Target, a phage tail fiber protein from Enterobacteriaceae (possibly a single domain of it): MMHLKNIVAGNPKTPDQYQLTKKFGVVWLYDEDGKNWYEEQKNFAADTLKVAYDKSNIIVAINKDASKINPEGRSVVELPDITANRRADVSGRWMYYGEREQIIRRFIHRKNCASK

Starting binder, a nanobody (VHH): QVQLQESGGGLVQAGGSLRLSCAASGRSLSDYNPGWFRKAPGKEREFVAAIHGRLGGTYYADSVKGRFAFSRDNAKNTVYLQMNSLKPEDTAVYYCVAQDKYKINILYDSDYDYWGQGTQVTVSS

The predicted pose of the binder on its target:
Amino acid sequence: MMHLKNIVAGNPKTPDQYQLTKKFGVVWLYDEDGKNWYEEQKNFAADTLKVAYDKSNIIVAINKDASKINPEGRSVVELPDITANRRADVSGRWMYYGEREQIIRRFIHRKNCASK
Amino acid sequence: QVQLQESGGGLVQAGGSLRLSCAASGRSLSDYNPGWFRKAPGKEREFVAAIHGRLGGTYYADSVKGRFAFSRDNAKNTVYLQMNSLKPEDTAVYYCVAQDKYKINILYDSDYDYWGQGTQVTVSS
Repeated sequence: MMHLKNIVAGNPKTPDQYQLTKKFGVVWLYDEDGKNWYEEQKNFAADTLKVAYDKSNIIVAINKDASKINPEGRSVVELPDITANRRADVSGRWMYYGEREQIIRRFIHRKNCASK
Repeated sequence: QVQLQESGGGLVQAGGSLRLSCAASGRSLSDYNPGWFRKAPGKEREFVAAIHGRLGGTYYADSVKGRFAFSRDNAKNTVYLQMNSLKPEDTAVYYCVAQDKYKINILYDSDYDYWGQGTQVTVSS
């Protein structure tokens, strides 16, 4: 399972990356461990969900194709393509709960805690 | 493997326009970075334009920027090169090309594994 946390812009690190920055102004994106977002995409499985979440753990993008996700300022986690995960959307009501590697519903979670 | 076939080349007067098409078969272009290279007589093959799926965006050689527009139609598995304000120095054989979408560098012809047969564009003064 792939998980790239807190992705931010950084400098190019290889000759090919320098060429693209010099020629076209390409901005390179790295997670907190220094892993390059564009290089790491080859390690995602084709049939998994790629889930982007913000600093408040709110889900902001879901796609099977990681190249369609804007990862900057976010974290991206790979999850199984199962019904429990497919039910989430980008309405702001769904969160990634890292302690249990789960998607949870914000409203249902708070309501269940308060009323039950 | 992807197979590429260009069309739309021809003779045009300076200042005119042409639209090149490249139809892909065998595989979806969504798995590739498609692009265009050109070869003029007496010159080396030259990068013209490419779409980079991983990096996002469309990239142009300085010599064509602002005059050429490269686009993709995923439903038709086809890419287009709209060429406006054509000049005699644009005269060349234009090649549709593709590389694996995980390739980083789009600038070098040696990094493209798949090539069309080429289509001649001739710009007369």

The site is mostly helical. It combines the target's nonpolar Leu20, Phe24, Val26, Trp28 and Tyr38 with polar and charged residues, including Asp16, Gln19, Lys23, Glu39, Gln41, Lys42 and Ser67. The nanobody meets it with its CDR2 and CDR3 loops and with framework residues Phe47 and Asp62.

All structures and binding outcomes here are predictions, with no measurements behind them. Numbering is sequential along each chain and follows no antibody scheme. Each round is compared with the parent, the best design so far. Changed residues belong to the binder, and the residues they touch belong to the target.

The first round is G53D+Y59D+N105D. In CDR2, Gly53 grazes Ser67 and Tyr59 rests on Phe24 and Val26, while Asn105 in CDR3 hydrogen-bonds to Asp16. The set is expected to reduce affinity, and no reliable bound pose emerges. Plausibly, Asp105 repels the target's Asp16, and Asp59 is a poor cover for a nonpolar surface.

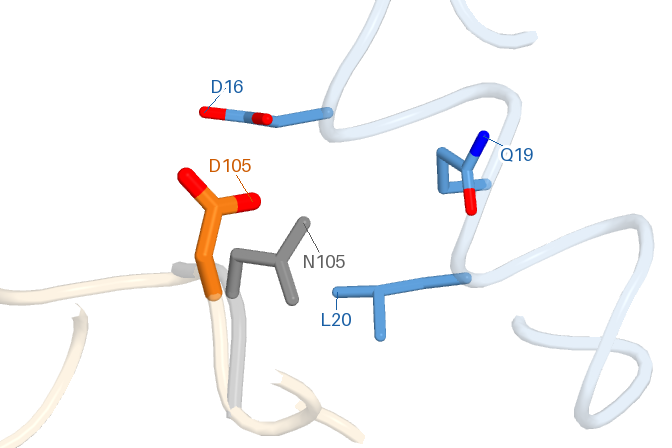
N105D, overlaid on the parent's pose near target Asp16, Gln19 and Leu20, with the old side chain gray, the new one orange and target residues blue. Each close-up shows one of several predicted models, with close polar atoms joined by dashes; a bond that most other predictions lack is treated as absent in the text.

L55F+L107F replaces two leucines. Leu55 in CDR2 sits against Val26, Trp28 and Tyr38, and Leu107 in CDR3 against Lys23 and Phe24. The pair is predicted to diminish binding and leaves the docking uncertain. Both positions stay hydrophobic, so ring size or shape may be the difficulty.

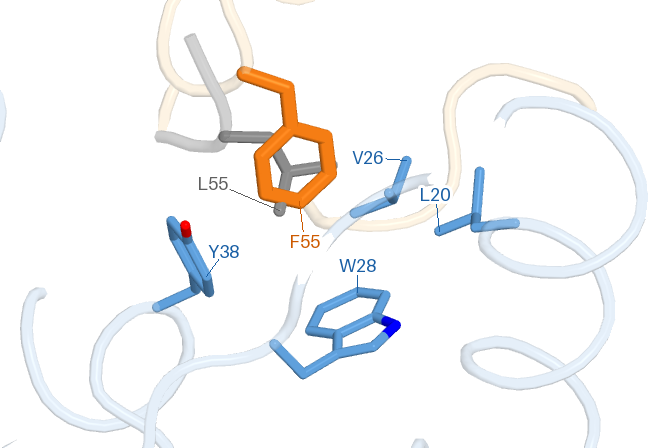
L55F beside target Leu20, Val26, Trp28 and Tyr38.

Next comes R54G+Y59N. Arg54 in CDR2 hydrogen-bonds to Gln41 and lies against it and Ser67, while Tyr59 covers Phe24 and Val26. Affinity is expected to fall, with no dependable pose. Both replacements remove packing surface, and glycine may also loosen the loop.

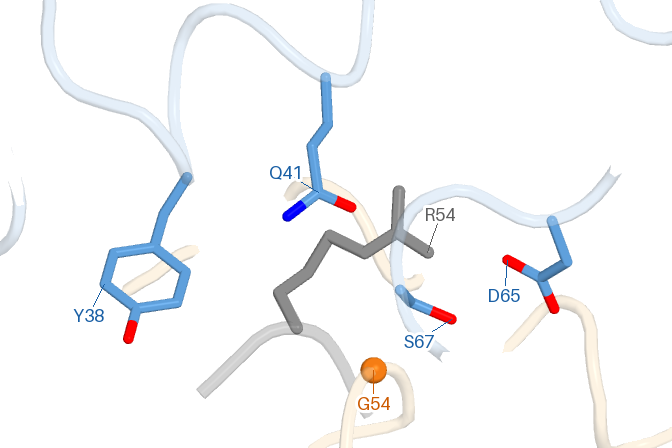
R54G on the parent's pose, with target Tyr38, Gln41, Asp65 and Ser67.

In G53I+L55H, the residues replaced are the glycine skimming Ser67 and the leucine on Val26, Trp28 and Tyr38. The result is predicted to diminish binding, and the model cannot settle on a placement. Isoleucine may crowd the loop, or histidine may be too polar for this patch.

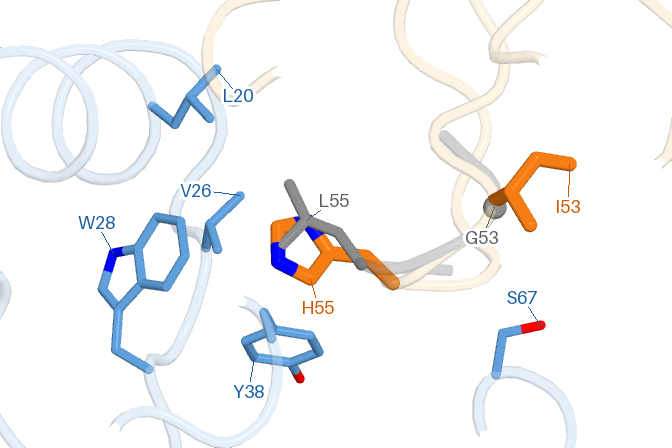
G53I+L55H on the parent's pose, near target Val26, Trp28, Tyr38 and Ser67.

Y102R+L107T+Y108R alters CDR3, where Tyr102 leans on Gln41 and Lys42, Leu107 touches Lys23 and Phe24, and Tyr108 hydrogen-bonds to Gln19. Reduced affinity is expected, without a trustworthy complex. Arg102 would bring positive charge toward the target's Lys42, and threonine offers Phe24 less nonpolar surface; either could contribute.

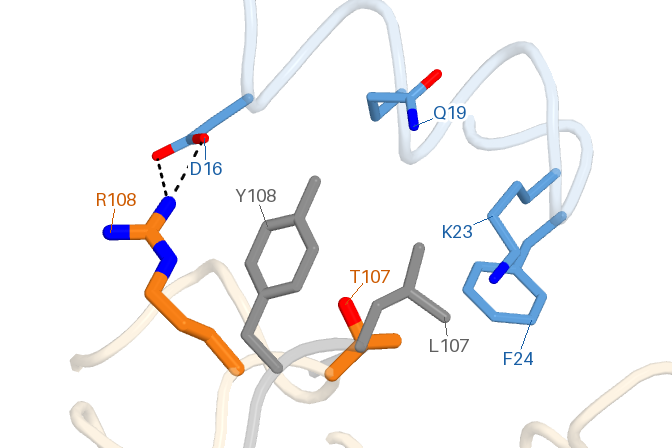
L107T and Y108R with target Asp16, Gln19, Lys23 and Phe24.

Y59L+Y102W+L107I exchanges the side chains that meet Phe24 and Val26, Gln41 and Lys42, and Lys23 and Phe24, respectively. These changes are predicted to diminish binding, and the pose is unresolved. All are chemically mild, which suggests that shape matters at one or more of these positions.

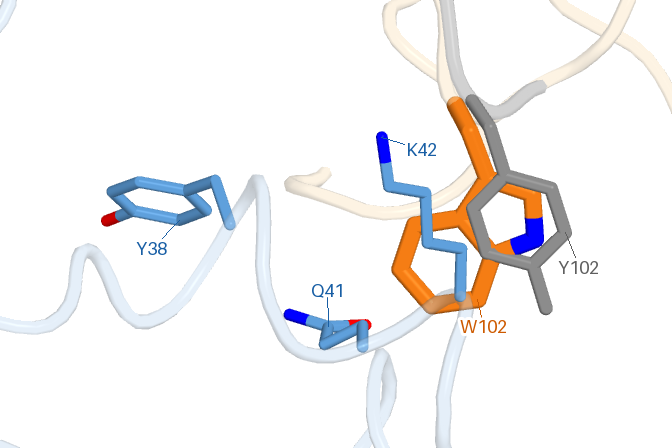
Y102W on the parent's pose, beside target Tyr38, Gln41 and Lys42.

The following round, L55Q+Y102R, replaces the leucine on the Trp28 patch and the tyrosine beside Gln41 and Lys42. It is expected to reduce affinity and yields no credible pose. A polar amide probably suits that patch poorly, and arginine again risks repulsion from Lys42.

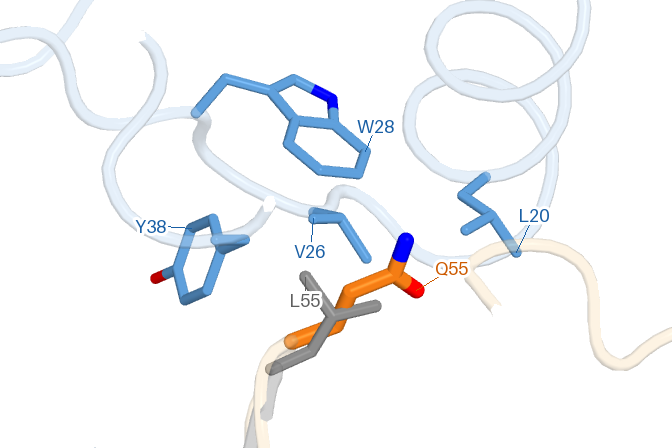
L55Q on the parent's pose, among target Leu20, Val26, Trp28 and Tyr38.

R54K+Y59R+K101I involves Arg54 at Gln41 and Ser67, Tyr59 at Phe24 and Val26, and CDR3's Lys101, which only brushes Asp65. Binding is predicted to diminish, and the placement is again unreliable. Trading an aromatic ring for a charged group over Phe24 is one possible cause.

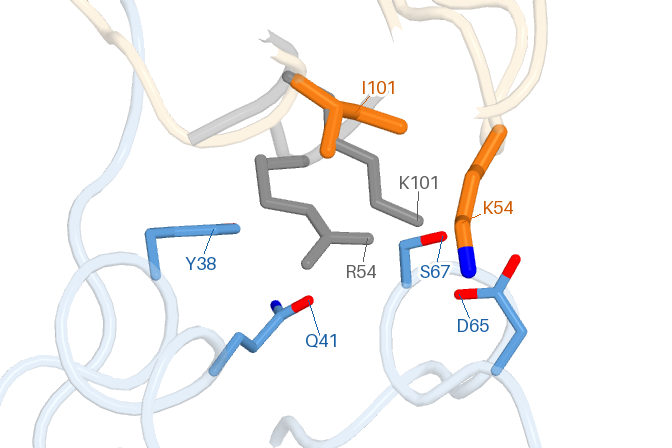
R54K and K101I on the parent's pose, with target Tyr38, Gln41, Asp65 and Ser67.

I106V+Y108Q shortens two CDR3 residues: Ile106, which touches Phe24, and Tyr108, the partner of Gln19. The expectation is reduced affinity, with no well-defined complex. Valine may fall short of the target surface, though the two changes cannot be separated.

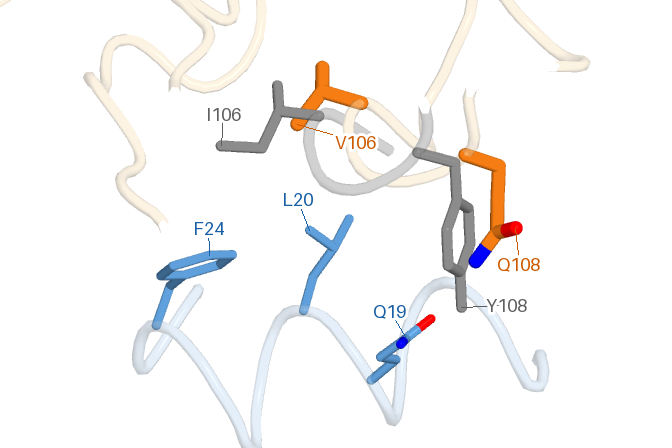
I106V+Y108Q near target Gln19, Leu20 and Phe24.

G53A+Y108S adds a methyl group to the glycine near Ser67 and replaces the tyrosine bonded to Gln19. This pair is predicted to boost binding greatly and becomes the parent. Ala53 still only grazes Ser67, Ser108 has no lasting target contact, and Tyr59 loses Val26. The contacts do not explain the gain. Alanine may steady CDR2, or serine may give CDR3 room to settle.

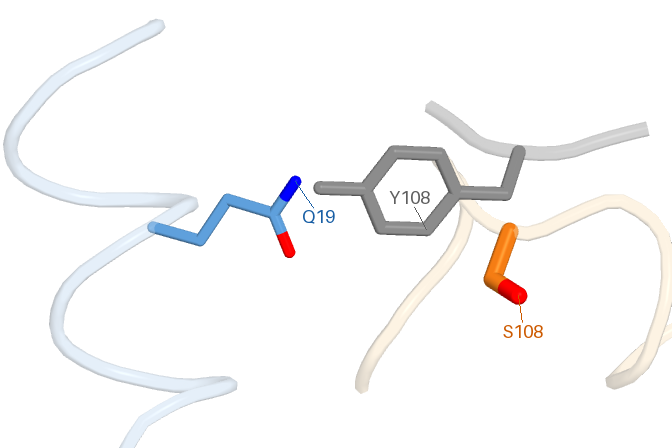
Y108S with target Gln19.

Y102D+S110D puts two acids into CDR3. Tyr102 lies against Gln41 and Lys42, whereas Ser110 has no persistent partner. The changes are expected to enhance affinity, and both are kept. Asp102 touches only Lys42, and Asp110 makes no regular contact. Negative charge near the lysine may help, although no salt bridge is seen.

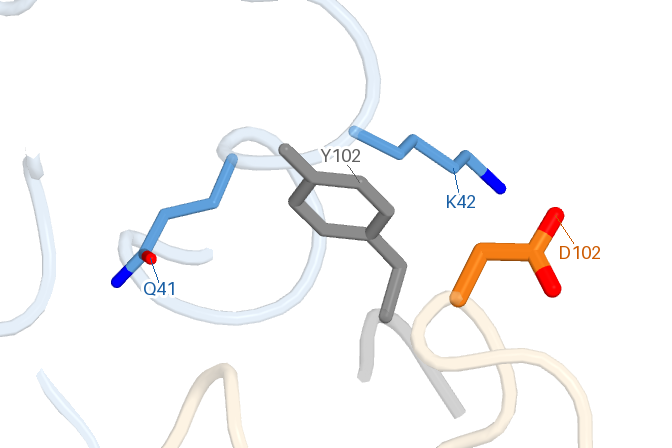
Y102D beside target Gln41 and Lys42.

A53T+L55W enlarges Ala53, in slight contact with Ser67, and Leu55, on Val26, Trp28 and Tyr38. It is predicted to diminish binding. Thr53 loses its light contact. Trp55 keeps Trp28 and Tyr38, trades Val26 for Leu20 and hydrogen-bonds to the Tyr38 backbone, while the binder's Asp111 is no longer close to the target's Asp16. These apparent gains do not translate into a better design, perhaps because the larger side chains shift CDR2.

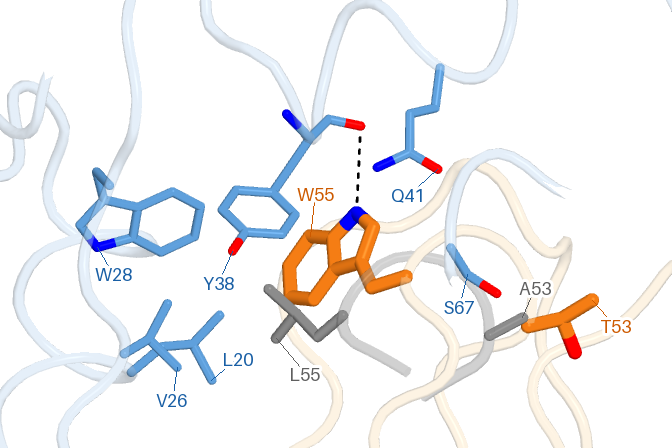
A53T+L55W with target Leu20, Val26, Trp28, Tyr38, Gln41 and Ser67.

Y59V+D102P replaces Tyr59, now touching only Phe24, and Asp102, next to Lys42. A large reduction in affinity is expected, and no convincing pose remains. Valine may not reach Phe24, and proline could distort CDR3.

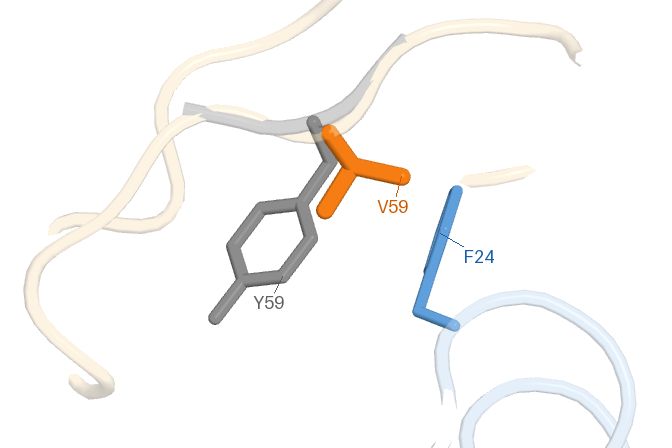
Y59V on the parent's pose, beside target Phe24.

R54S+L55I changes neighbors in CDR2. Arg54 lies on Gln41 and shares a backbone hydrogen bond with it, and Leu55 occupies its usual patch. Binding is predicted to diminish sharply, with the docking left in doubt. Serine offers Gln41 little to pack against, and isoleucine's earlier branch point may fit less well than leucine's.

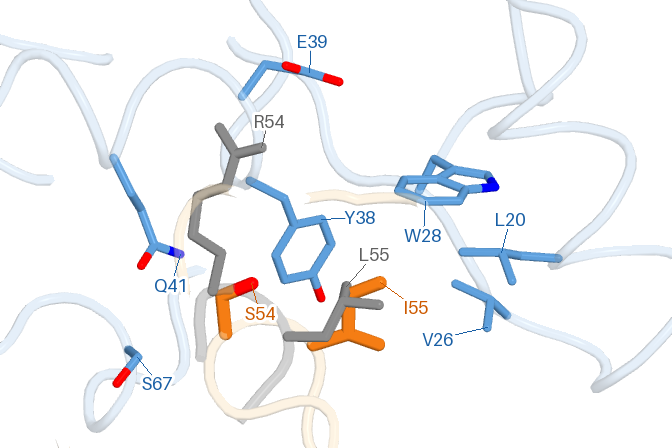
R54S+L55I near target Val26, Trp28, Tyr38, Gln41 and Ser67.

L55A+I104T trims Leu55, on Val26, Trp28 and Tyr38, and CDR3's Ile104, which in this parent rests on Glu39. The pair is expected to reduce affinity substantially and gives no stable placement. Lost hydrophobic surface at the middle of the site is the likely reason.

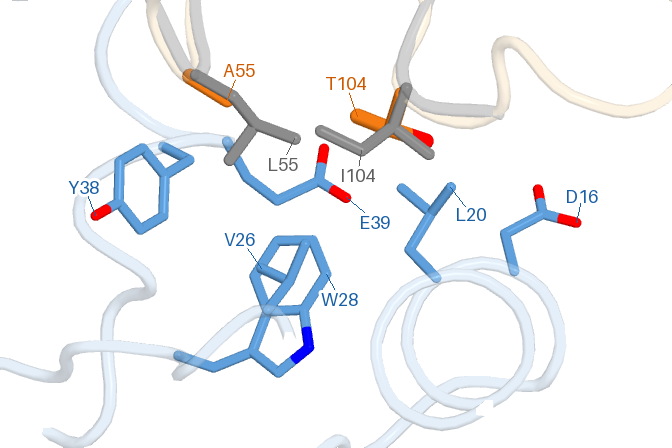
L55A+I104T on the parent's pose, with target Val26, Trp28, Tyr38 and Glu39.

R54L+D102F+D111A replaces three charged residues: Arg54 at Gln41, Asp102 at Lys42, and Asp111 in CDR3, which lies near the like-charged Asp16. The set is predicted to boost binding and is carried forward. Leu54 packs against Gln41 without the hydrogen bond, Phe102 spans Gln41 and Lys42, and Ala111 has no consistent contact. Elsewhere, Tyr59 regains Val26, Ile106 moves from Phe24 to Leu20, Phe47 leaves Phe24, and Asn105 loses a hydrogen bond to Gln19. Relief of repulsion and packing along the carbon chains of Gln41 and Lys42 could both help, but no single change can be credited.

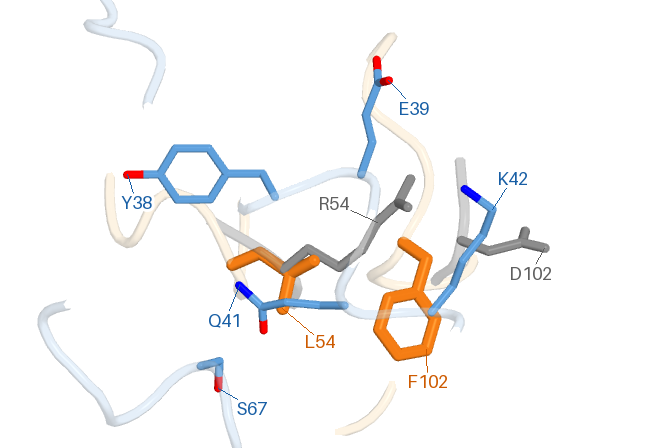
R54L and D102F with target Tyr38, Glu39, Gln41, Lys42 and Ser67.

Y59E+L107F replaces Tyr59, on Phe24 and Val26, and Leu107, which now contacts Gln19, Leu20, Lys23 and Phe24. Affinity is expected to drop steeply, and the pose becomes unreliable. Glutamate would place a charge against nonpolar residues, and phenylalanine may be too bulky for the leucine's niche.

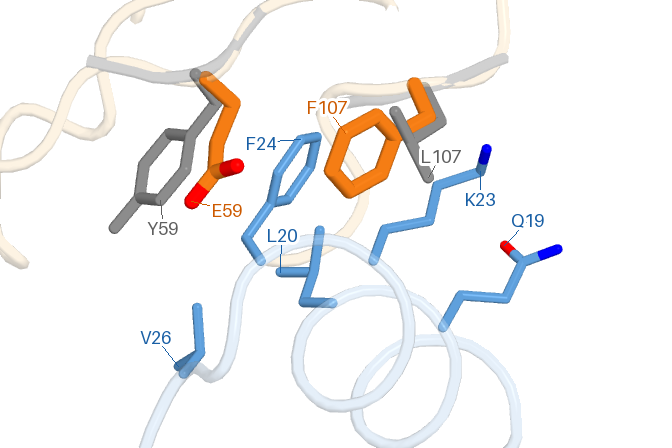
Y59E+L107F on the parent's pose, near target Gln19, Leu20, Lys23, Phe24 and Val26.

The best design overall differs from the start by G53A+R54L+Y102F+Y108S+S110D+D111A. It is predicted to bind far better than the starting nanobody, with moderate confidence in the modelled interface.

Final sequence: QVQLQESGGGLVQAGGSLRLSCAASGRSLSDYNPGWFRKAPGKEREFVAAIHALLGGTYYADSVKGRFAFSRDNAKNTVYLQMNSLKPEDTAVYYCVAQDKFKINILSDDAYDYWGQGTQVTVSS

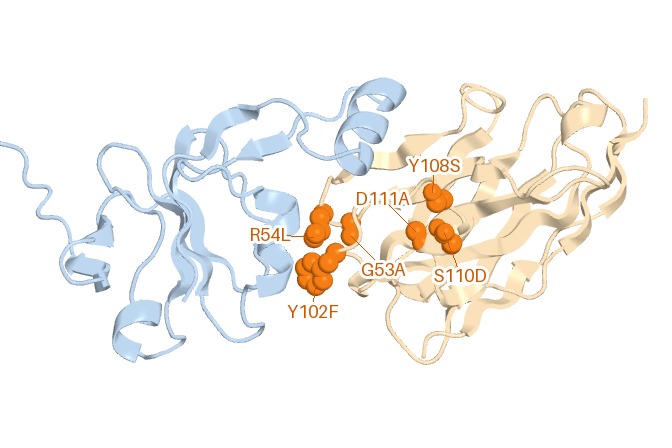
The final complex, with the target pale blue, the binder pale orange and side chains that differ from the start as orange spheres.

The predictions favor a binder that covers this target's nonpolar patch with closely fitting side chains. Leu55 sits on the target's Val26, Trp28 and Tyr38, Tyr59 on Phe24 and Val26, and Leu107 on Gln19, Leu20, Lys23 and Phe24. Every variant altering one of these three fares worse, even with conservative replacements, though each also carries other changes. Ile104 adds packing against the target's Asp16, Trp28 and Glu39, Ile106 covers Leu20, and the neutral Asn105 hydrogen-bonds to Asp16.

The rim appears more adaptable. The favored combination has small residues at binder positions 53 and 108, leucine at 54 against the target's Gln41, and phenylalanine at 102 across Gln41 and Lys42; aspartate at 102 also appears in an improved design. The predictions argue against charged or small polar groups on the nonpolar patch, larger rings in place of Leu55 or Leu107, acids close to the target's Asp16, and positive charge facing its Lys42.